# Designing a minibinder against a tautomerase family protein from Burkholderiaceae

Target sequence: MPTYIVSAASDFLSERTRQSIAEKFTQDYAEITGGPTFLVQVIFNAIPKGSHFVGGKLLNADHIFVHGYTREGKTPDQKARMLESIVDTIAQAASVAKRSVWAYLSELPYTRLVEYGHVAPKPGQDGEWLDTLPAEDAAFIRSIA

Starting binder, the first baseline: SDSEEEIEEEQEEVRKKFRELAKKIVKDSSLSEEEKLEKLVKLHADFIEVLVSGGLFSFKDAKQEAIALLMNLNGVSDKVVDKAKERLKKV

Predicted structure:
Amino acid sequence: MPTYIVSAASDFLSERTRQSIAEKFTQDYAEITGGPTFLVQVIFNAIPKGSHFVGGKLLNADHIFVHGYTREGKTPDQKARMLESIVDTIAQAASVAKRSVWAYLSELPYTRLVEYGHVAPKPGQDGEWLDTLPAEDAAFIRSIA
Amino acid sequence: SDSEEEIEEEQEEVRKKFRELAKKIVKDSSLSEEEKLEKLVKLHADFIEVLVSGGLFSFKDAKQEAIALLMNLNGVSDKVVDKAKERLKKV
């Protein structure tokens, strides 16, 4: 947690741009919240041609939607900064206007999240959480952090 | 404001135009990787010039826009993109 799902038209984002977005989302999350980077997940979905509408009208390929899921315990300021970070990152990295970016942020209780096969850490206890896991799971997480 | 919306609309139109021109270069099977590199550098330098001369971006921001547009190209090798990016940083 968090998880960002980025939906963009098929072939609109290059692999390089997807990498850049994933890195920037991760960096900004850590900066805004102090949270660990190994809990940040970014997924990219392709929107098929003819499948993206607003106001009943087909959109141009330069519209991008981000659905961010975050764990409970964020302040209103942190959530506002996360939304600004999402929109700024997408607009700059994909070279699109901010008006072409939609971003939603959903909050979930930590007890409703399973990450690396385990219930997510309580807010503010991310560092201690690794010490509660089986040794092999903690070692795996540390190897990718 | 309405003038910010007009600038953003012109920015979008210029982006769309240069995005299509870049795709034409990438899809041109008659070009070698070196020829694509040279054409992409020239195209993105022209993009910077259009953005700046049109009052659409500062020079620094126009460079960032050009690098983003270049990075977002499909169908061109990372080697070509990296070389073009290095040359654009020196523009």

All structures and binding effects described here were computed, not measured.

## Helix 3 and its surroundings

The first design swapped binder lysine 16 to arginine, glutamate 65 to glutamine and leucine 73 to proline. Predicted binding deteriorated sharply, and no reliable pose emerged. Binder Lys16 had grazed target Asn60 and Asp62, Glu65 had hydrogen-bonded to target Ser95, and the Leu73 backbone to target Arg16. Proline restricts backbone shape and may have distorted that loop.

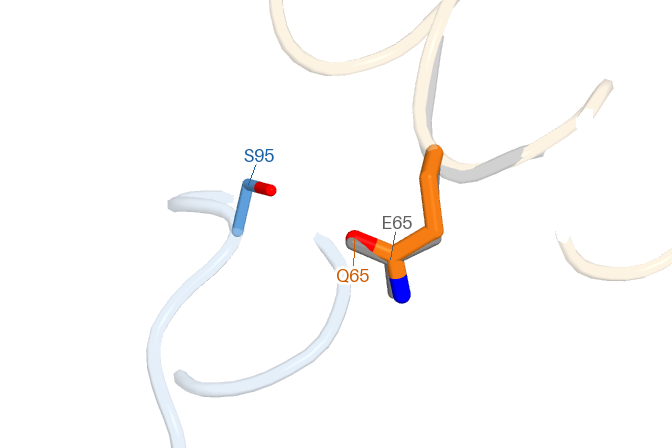
Binder glutamate 65 to glutamine near target Ser95, overlaid on the baseline pose, with the old side chain gray, the new orange and target residues blue. Throughout, dashed lines are the polar contacts of just the one model drawn; some don't hold up in repeat predictions, and the text doesn't count them.

Swapping binder serine 3 to lysine, aspartate 46 to glutamate and leucine 88 to isoleucine made no real difference to predicted binding. None of these positions touched the target steadily, before or after. The baseline stayed.

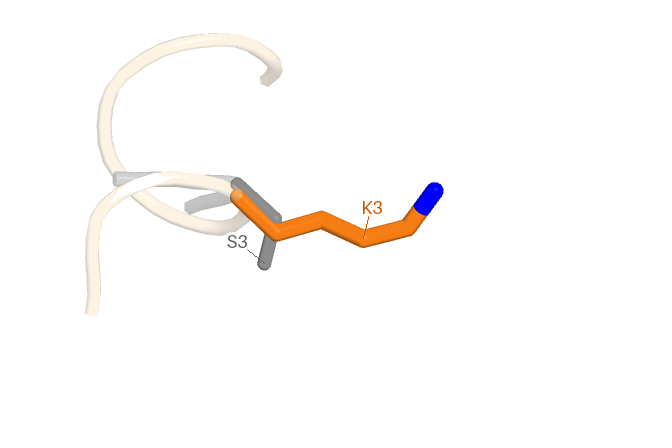
Binder serine 3 to lysine, with no target residue close enough to draw.

## Helix 1 and the loop after helix 3

Following binder swaps of glutamate 8 to tyrosine, arginine 15 to alanine and asparagine 74 to lysine, predicted binding was greatly reduced, with no dependable pose. Glu8 had formed a salt bridge with target Arg99, Arg15 had rested on target Ser95, and Asn74 had hydrogen-bonded to the backbone of target Asp11. Losing the acid, the long side chain or the compact amide could each have mattered.

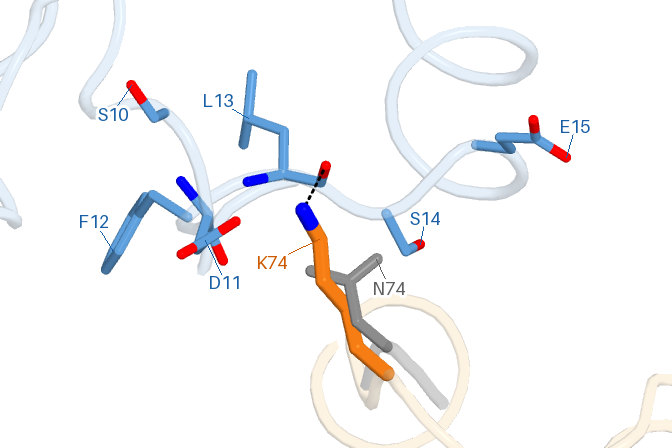
Binder asparagine 74 to lysine beside target residues Ser10 through Glu15.

The binder bearing glutamine 11 to arginine, glutamate 12 to threonine and methionine 71 to isoleucine was predicted to stick far better, and became the baseline. Binder Glu12 had sat near target Asp62, and neutral threonine plausibly relieved that repulsion. Ile71 kept methionine's backbone bonds to target Ser14 and Arg16 and its packing on the latter, while Arg11 found no steady partner. Binder Glu8 traded its salt bridge for packing on target Ala97 and Arg99, and binder Arg19 gained a bond to the backbone of target Ala94. No swap could be credited alone.

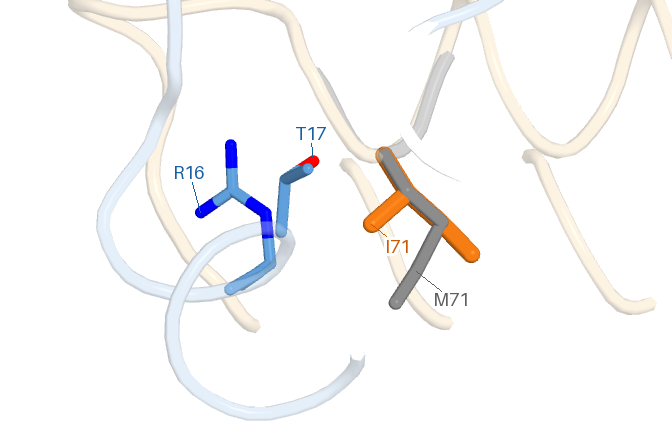
Binder methionine 71 to isoleucine beside target Arg16 and Thr17.

After swaps of binder glutamate 8 to serine, asparagine 74 to aspartate and aspartate 78 to arginine, the predicted hold was far looser, and the pose was uncertain. Asp78 had formed a salt bridge with target Arg16, so arginine there probably turned attraction into repulsion. Asp74 also lacked the amide hydrogen that a backbone carbonyl accepts, and serine offered less packing surface than Glu8.

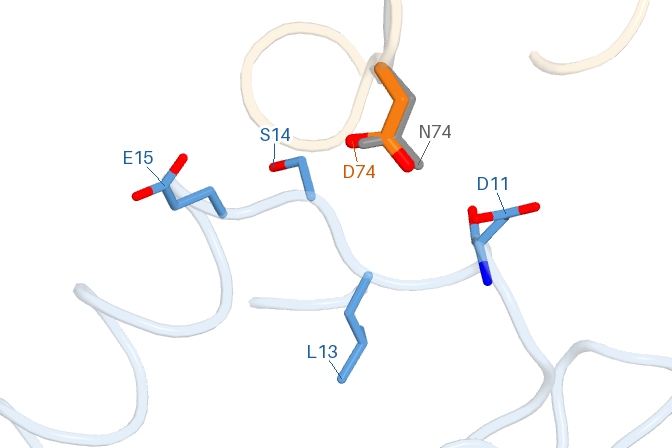
Binder asparagine 74 to aspartate, overlaid on the baseline pose near target Asp11 and Ser14.

## Contacts around target Ser14, Arg16 and Thr17

With binder leucine 69 swapped to methionine, asparagine 72 to glutamate and valine 76 to isoleucine, predicted binding deteriorated steeply, leaving no credible pose. Leu69 and Val76 had only brushed the target, whereas Asn72 had hydrogen-bonded to target Thr17 and the backbone of Phe12 and Ser14. An amide both donates and accepts hydrogen bonds. The longer glutamate only accepts, making it the likeliest cause.

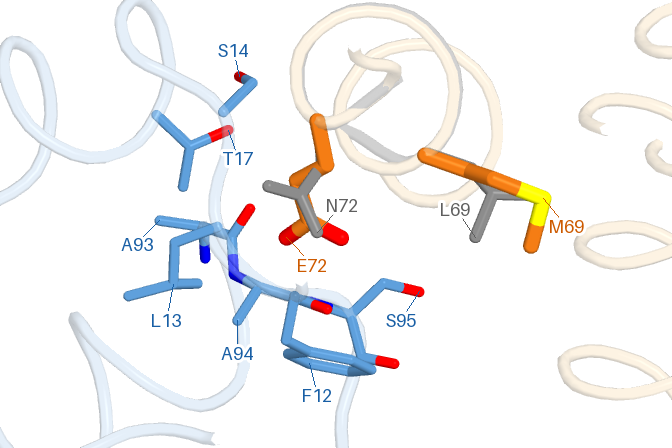
Binder asparagine 72 to glutamate and leucine 69 to methionine, overlaid on the baseline pose near target Phe12, Thr17 and Ser95.

Swapping binder threonine 12 to serine, glutamine 64 to asparagine and aspartate 78 to isoleucine made predicted binding much worse. Positions 12 and 64 lost only faint contacts. Ile78 packed on target Arg16 but could not pair with its charge. That arginine instead paired with binder Asp82, came near the like-charged Lys85, and lost its backbone bonds from Ile71 and Leu73 and its packing with Val81. This suggested that Asp78 had held it in place.

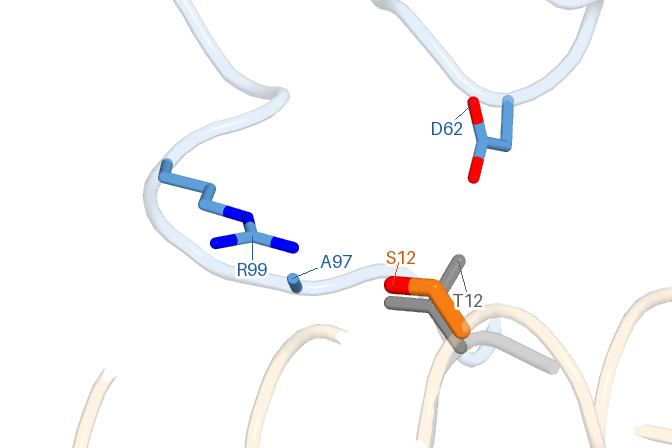
Binder threonine 12 to serine near target Asp62, Ala97 and Arg99.

Following binder swaps of alanine 68 to asparagine, isoleucine 71 to phenylalanine and asparagine 74 to aspartate, predicted binding fell markedly. Asn68 gained a bond to the backbone of target Gln92, and Phe71 added packing on target Thr17. However, Asp74 lost its bond to target Asp11 and set a like charge beside it, while binder Arg15 lost hydrogen bonds to target Ser95 and packing on Val96. These losses apparently outweighed the gains.

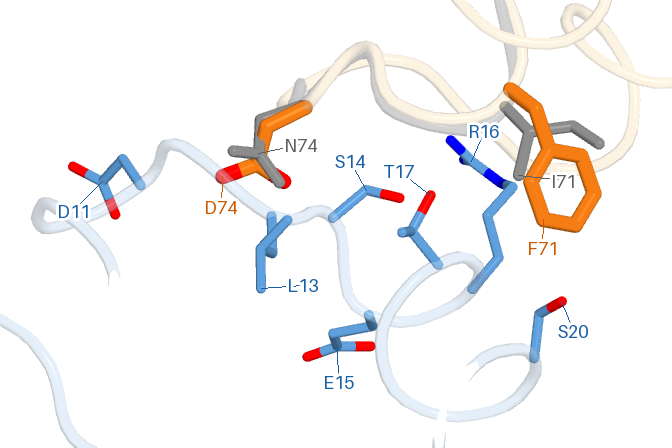
Binder isoleucine 71 to phenylalanine and asparagine 74 to aspartate near target Asp11, Ser14, Arg16 and Thr17.

The binder bearing leucine 70 to tyrosine, isoleucine 71 to serine and asparagine 72 to serine was predicted to stick far worse than the baseline and had no trustworthy pose. Leu70 had only skimmed target Arg16. Serine was probably too small either to cover that arginine as Ile71 had or to span the partners of Asn72.

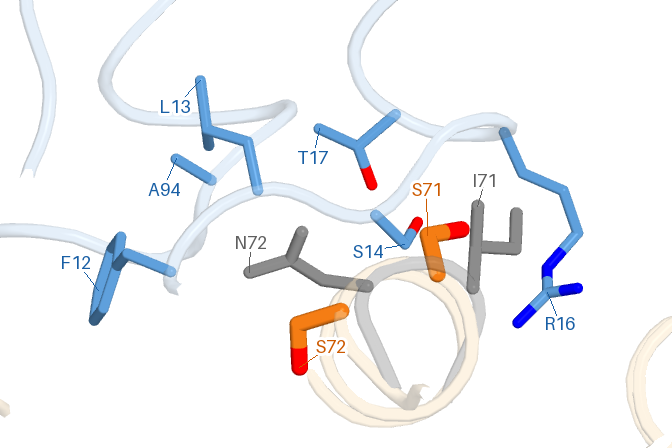
Binder asparagine 72 and isoleucine 71 to serine, overlaid on the baseline pose near target Ser14, Arg16 and Thr17.

After swaps of binder leucine 70 to glutamate, leucine 73 to valine and asparagine 74 to glycine, the modelled hold was much looser, without a convincing placement. Glycine removed the side chain that had met target Asp11 and Ser14. The leucines had offered the target only a slight touch and a backbone bond, so they may have served mainly to shape the binder.

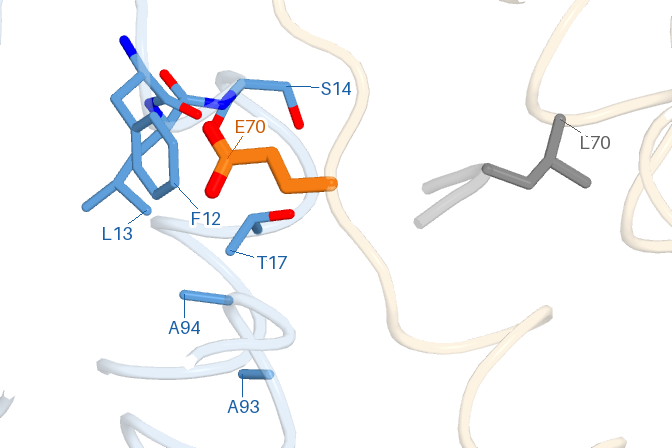
Binder leucine 70 to glutamate, overlaid on the baseline pose near target Phe12, Thr17 and Ala94.

## Helices 1 and 3 opposite target Asp62, Ser95 and Arg99

With binder glutamate 9 swapped to asparagine, lysine 16 to arginine and valine 91 to leucine, predicted binding improved, and this design became the baseline. Asn9 hydrogen-bonded to target Arg99, which glutamate had only grazed. Where lysine had lacked a steady partner, binder Arg16 packed on target Asn60 and formed a salt bridge with Asp62, perhaps helped by its longer reach. Leu91 stayed clear of the target, and binder Arg15 lost a bond to the backbone of target Ser95 and packing on Val96. The same arginine swap had appeared in the first design, shifting suspicion there toward Gln65 or Pro73.

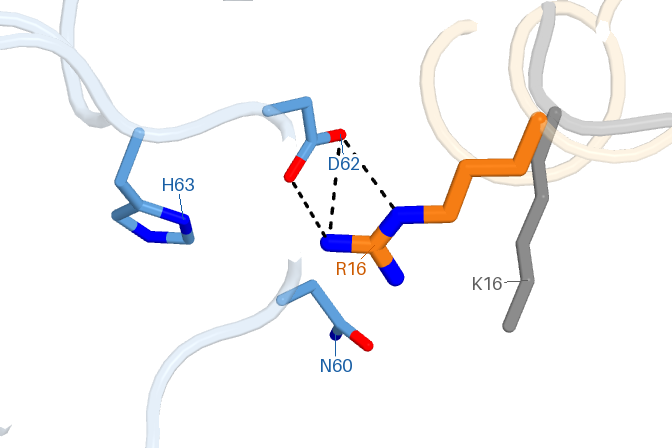
Binder lysine 16 to arginine beside target Asn60, Asp62 and His63.

Swapping binder arginine 19 to leucine, leucine 69 to phenylalanine and leucine 73 to methionine made predicted binding far worse, with no settled pose. Arg19 had lain against target Phe12 and hydrogen-bonded to the backbone of Ser95, a bond leucine's side chain could not make. Phe69 may also have crowded target Ser95.

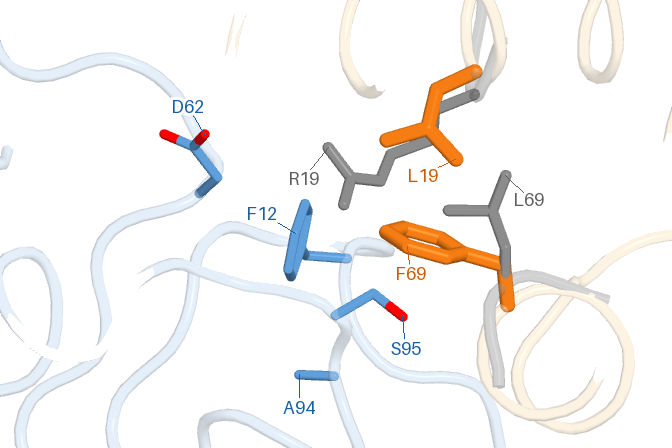
Binder arginine 19 to leucine and leucine 69 to phenylalanine, overlaid on the baseline pose near target Phe12 and Ser95.

Following binder swaps of glutamate 8 to serine, arginine 15 to glutamine and asparagine 72 to phenylalanine, predicted binding was severely reduced, and no pose was reliable. Asn72 had nestled against target Leu13 and Thr17, where a bulky ring could not replace its hydrogen bonds. The shorter Ser8 and Gln15 may also have reached the target less well.

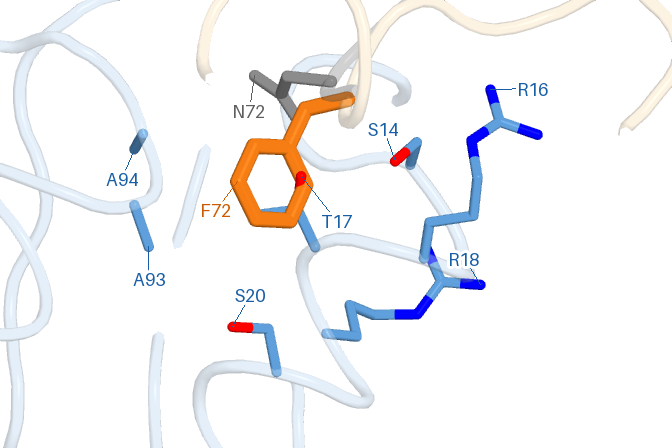
Binder asparagine 72 to phenylalanine, overlaid on the baseline pose near target Ser14, Arg16 and Thr17.

The binder bearing glutamate 8 to asparagine, arginine 15 to leucine and leucine 69 to glutamine was predicted to stick much worse, and its placement was unresolved. The old side chains had lined the target stretch from Ser95 to Arg99. With binder Asn72 and Asn74 retained, the result suggested that this side of the interface mattered too.

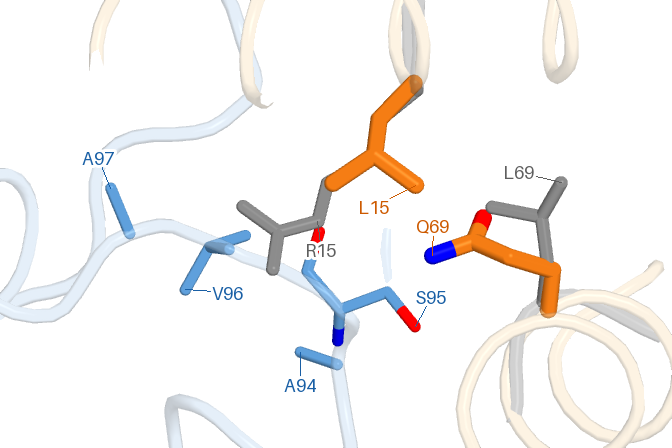
Binder arginine 15 to leucine and leucine 69 to glutamine, overlaid on the baseline pose near target Ala94 through Ala97.

After swaps of binder leucine 69 to tyrosine, asparagine 72 to arginine and leucine 73 to glutamate, the predicted hold was far weaker, with no dependable pose. Arginine was probably too long for the bonds Asn72 had made around target Ser14, though replacing the leucines could also have disturbed the binder's fold.

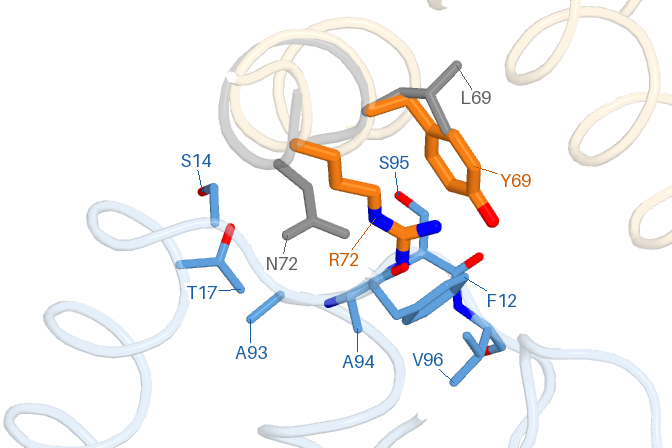
Binder asparagine 72 to arginine and leucine 69 to tyrosine, overlaid on the baseline pose near target Ser14, Thr17 and Ser95.

With binder glutamate 34 swapped to aspartate, valine 50 to threonine and glutamine 64 to lysine, predicted binding was essentially unchanged. Positions 34 and 50 had no steady target contact either way, and Lys64 merely brushed target Gln92. The baseline stayed.

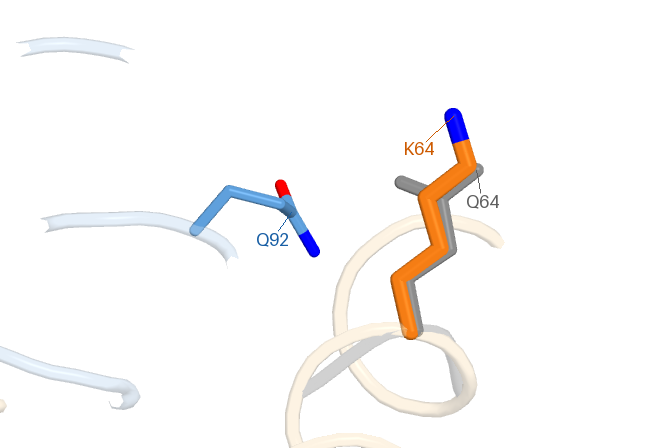
Binder glutamine 64 to lysine near target Gln92.

## What this target wants from a binder

The best design carried Asn9, Arg11, Thr12, Arg16, Ile71 and Leu91. It was predicted to bind far better than the start, with a confidently modelled interface.

Final sequence: SDSEEEIENERTEVRRKFRELAKKIVKDSSLSEEEKLEKLVKLHADFIEVLVSGGLFSFKDAKQEAIALLINLNGVSDKVVDKAKERLKKL

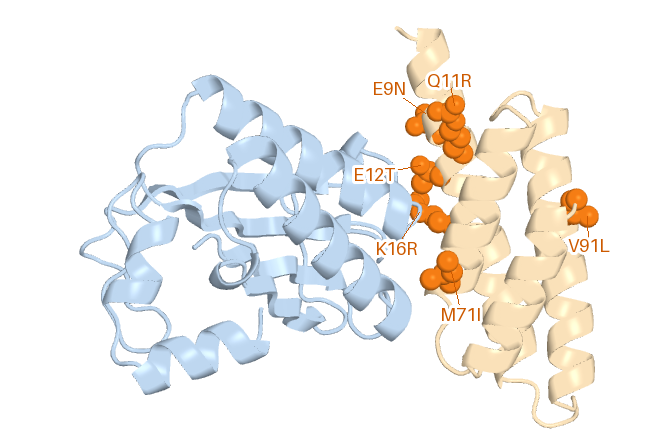
The final complex, target pale blue and binder pale orange, with side chains that differ from the start as orange spheres.

Because swaps came in groups, each positional preference was an inference. Along target Asp11 to Thr17, the predictions favored compact amides at binder positions 72 and 74, both bonding to the target backbone. Around target Arg16, they favored an acid at binder 78, aliphatic packing from Ile71 and Val81, and backbone bonds from Ile71 and Leu73.

On binder helix 1, they favored a small neutral residue at 12 and arginine at 16 near target Asp62, Glu8 and Asn9 against target Arg99, and the long Arg15 and Arg19 against target Ser95 and, for Arg19, Phe12.

The predictions argued against like charges facing target Asp11, Arg16 or Asp62, and against replacing binder Asn72, Asn74 or Asp78. Every design that altered binder Leu69, Leu70 or Leu73 also fared far worse, so even side chains with little target contact warranted caution.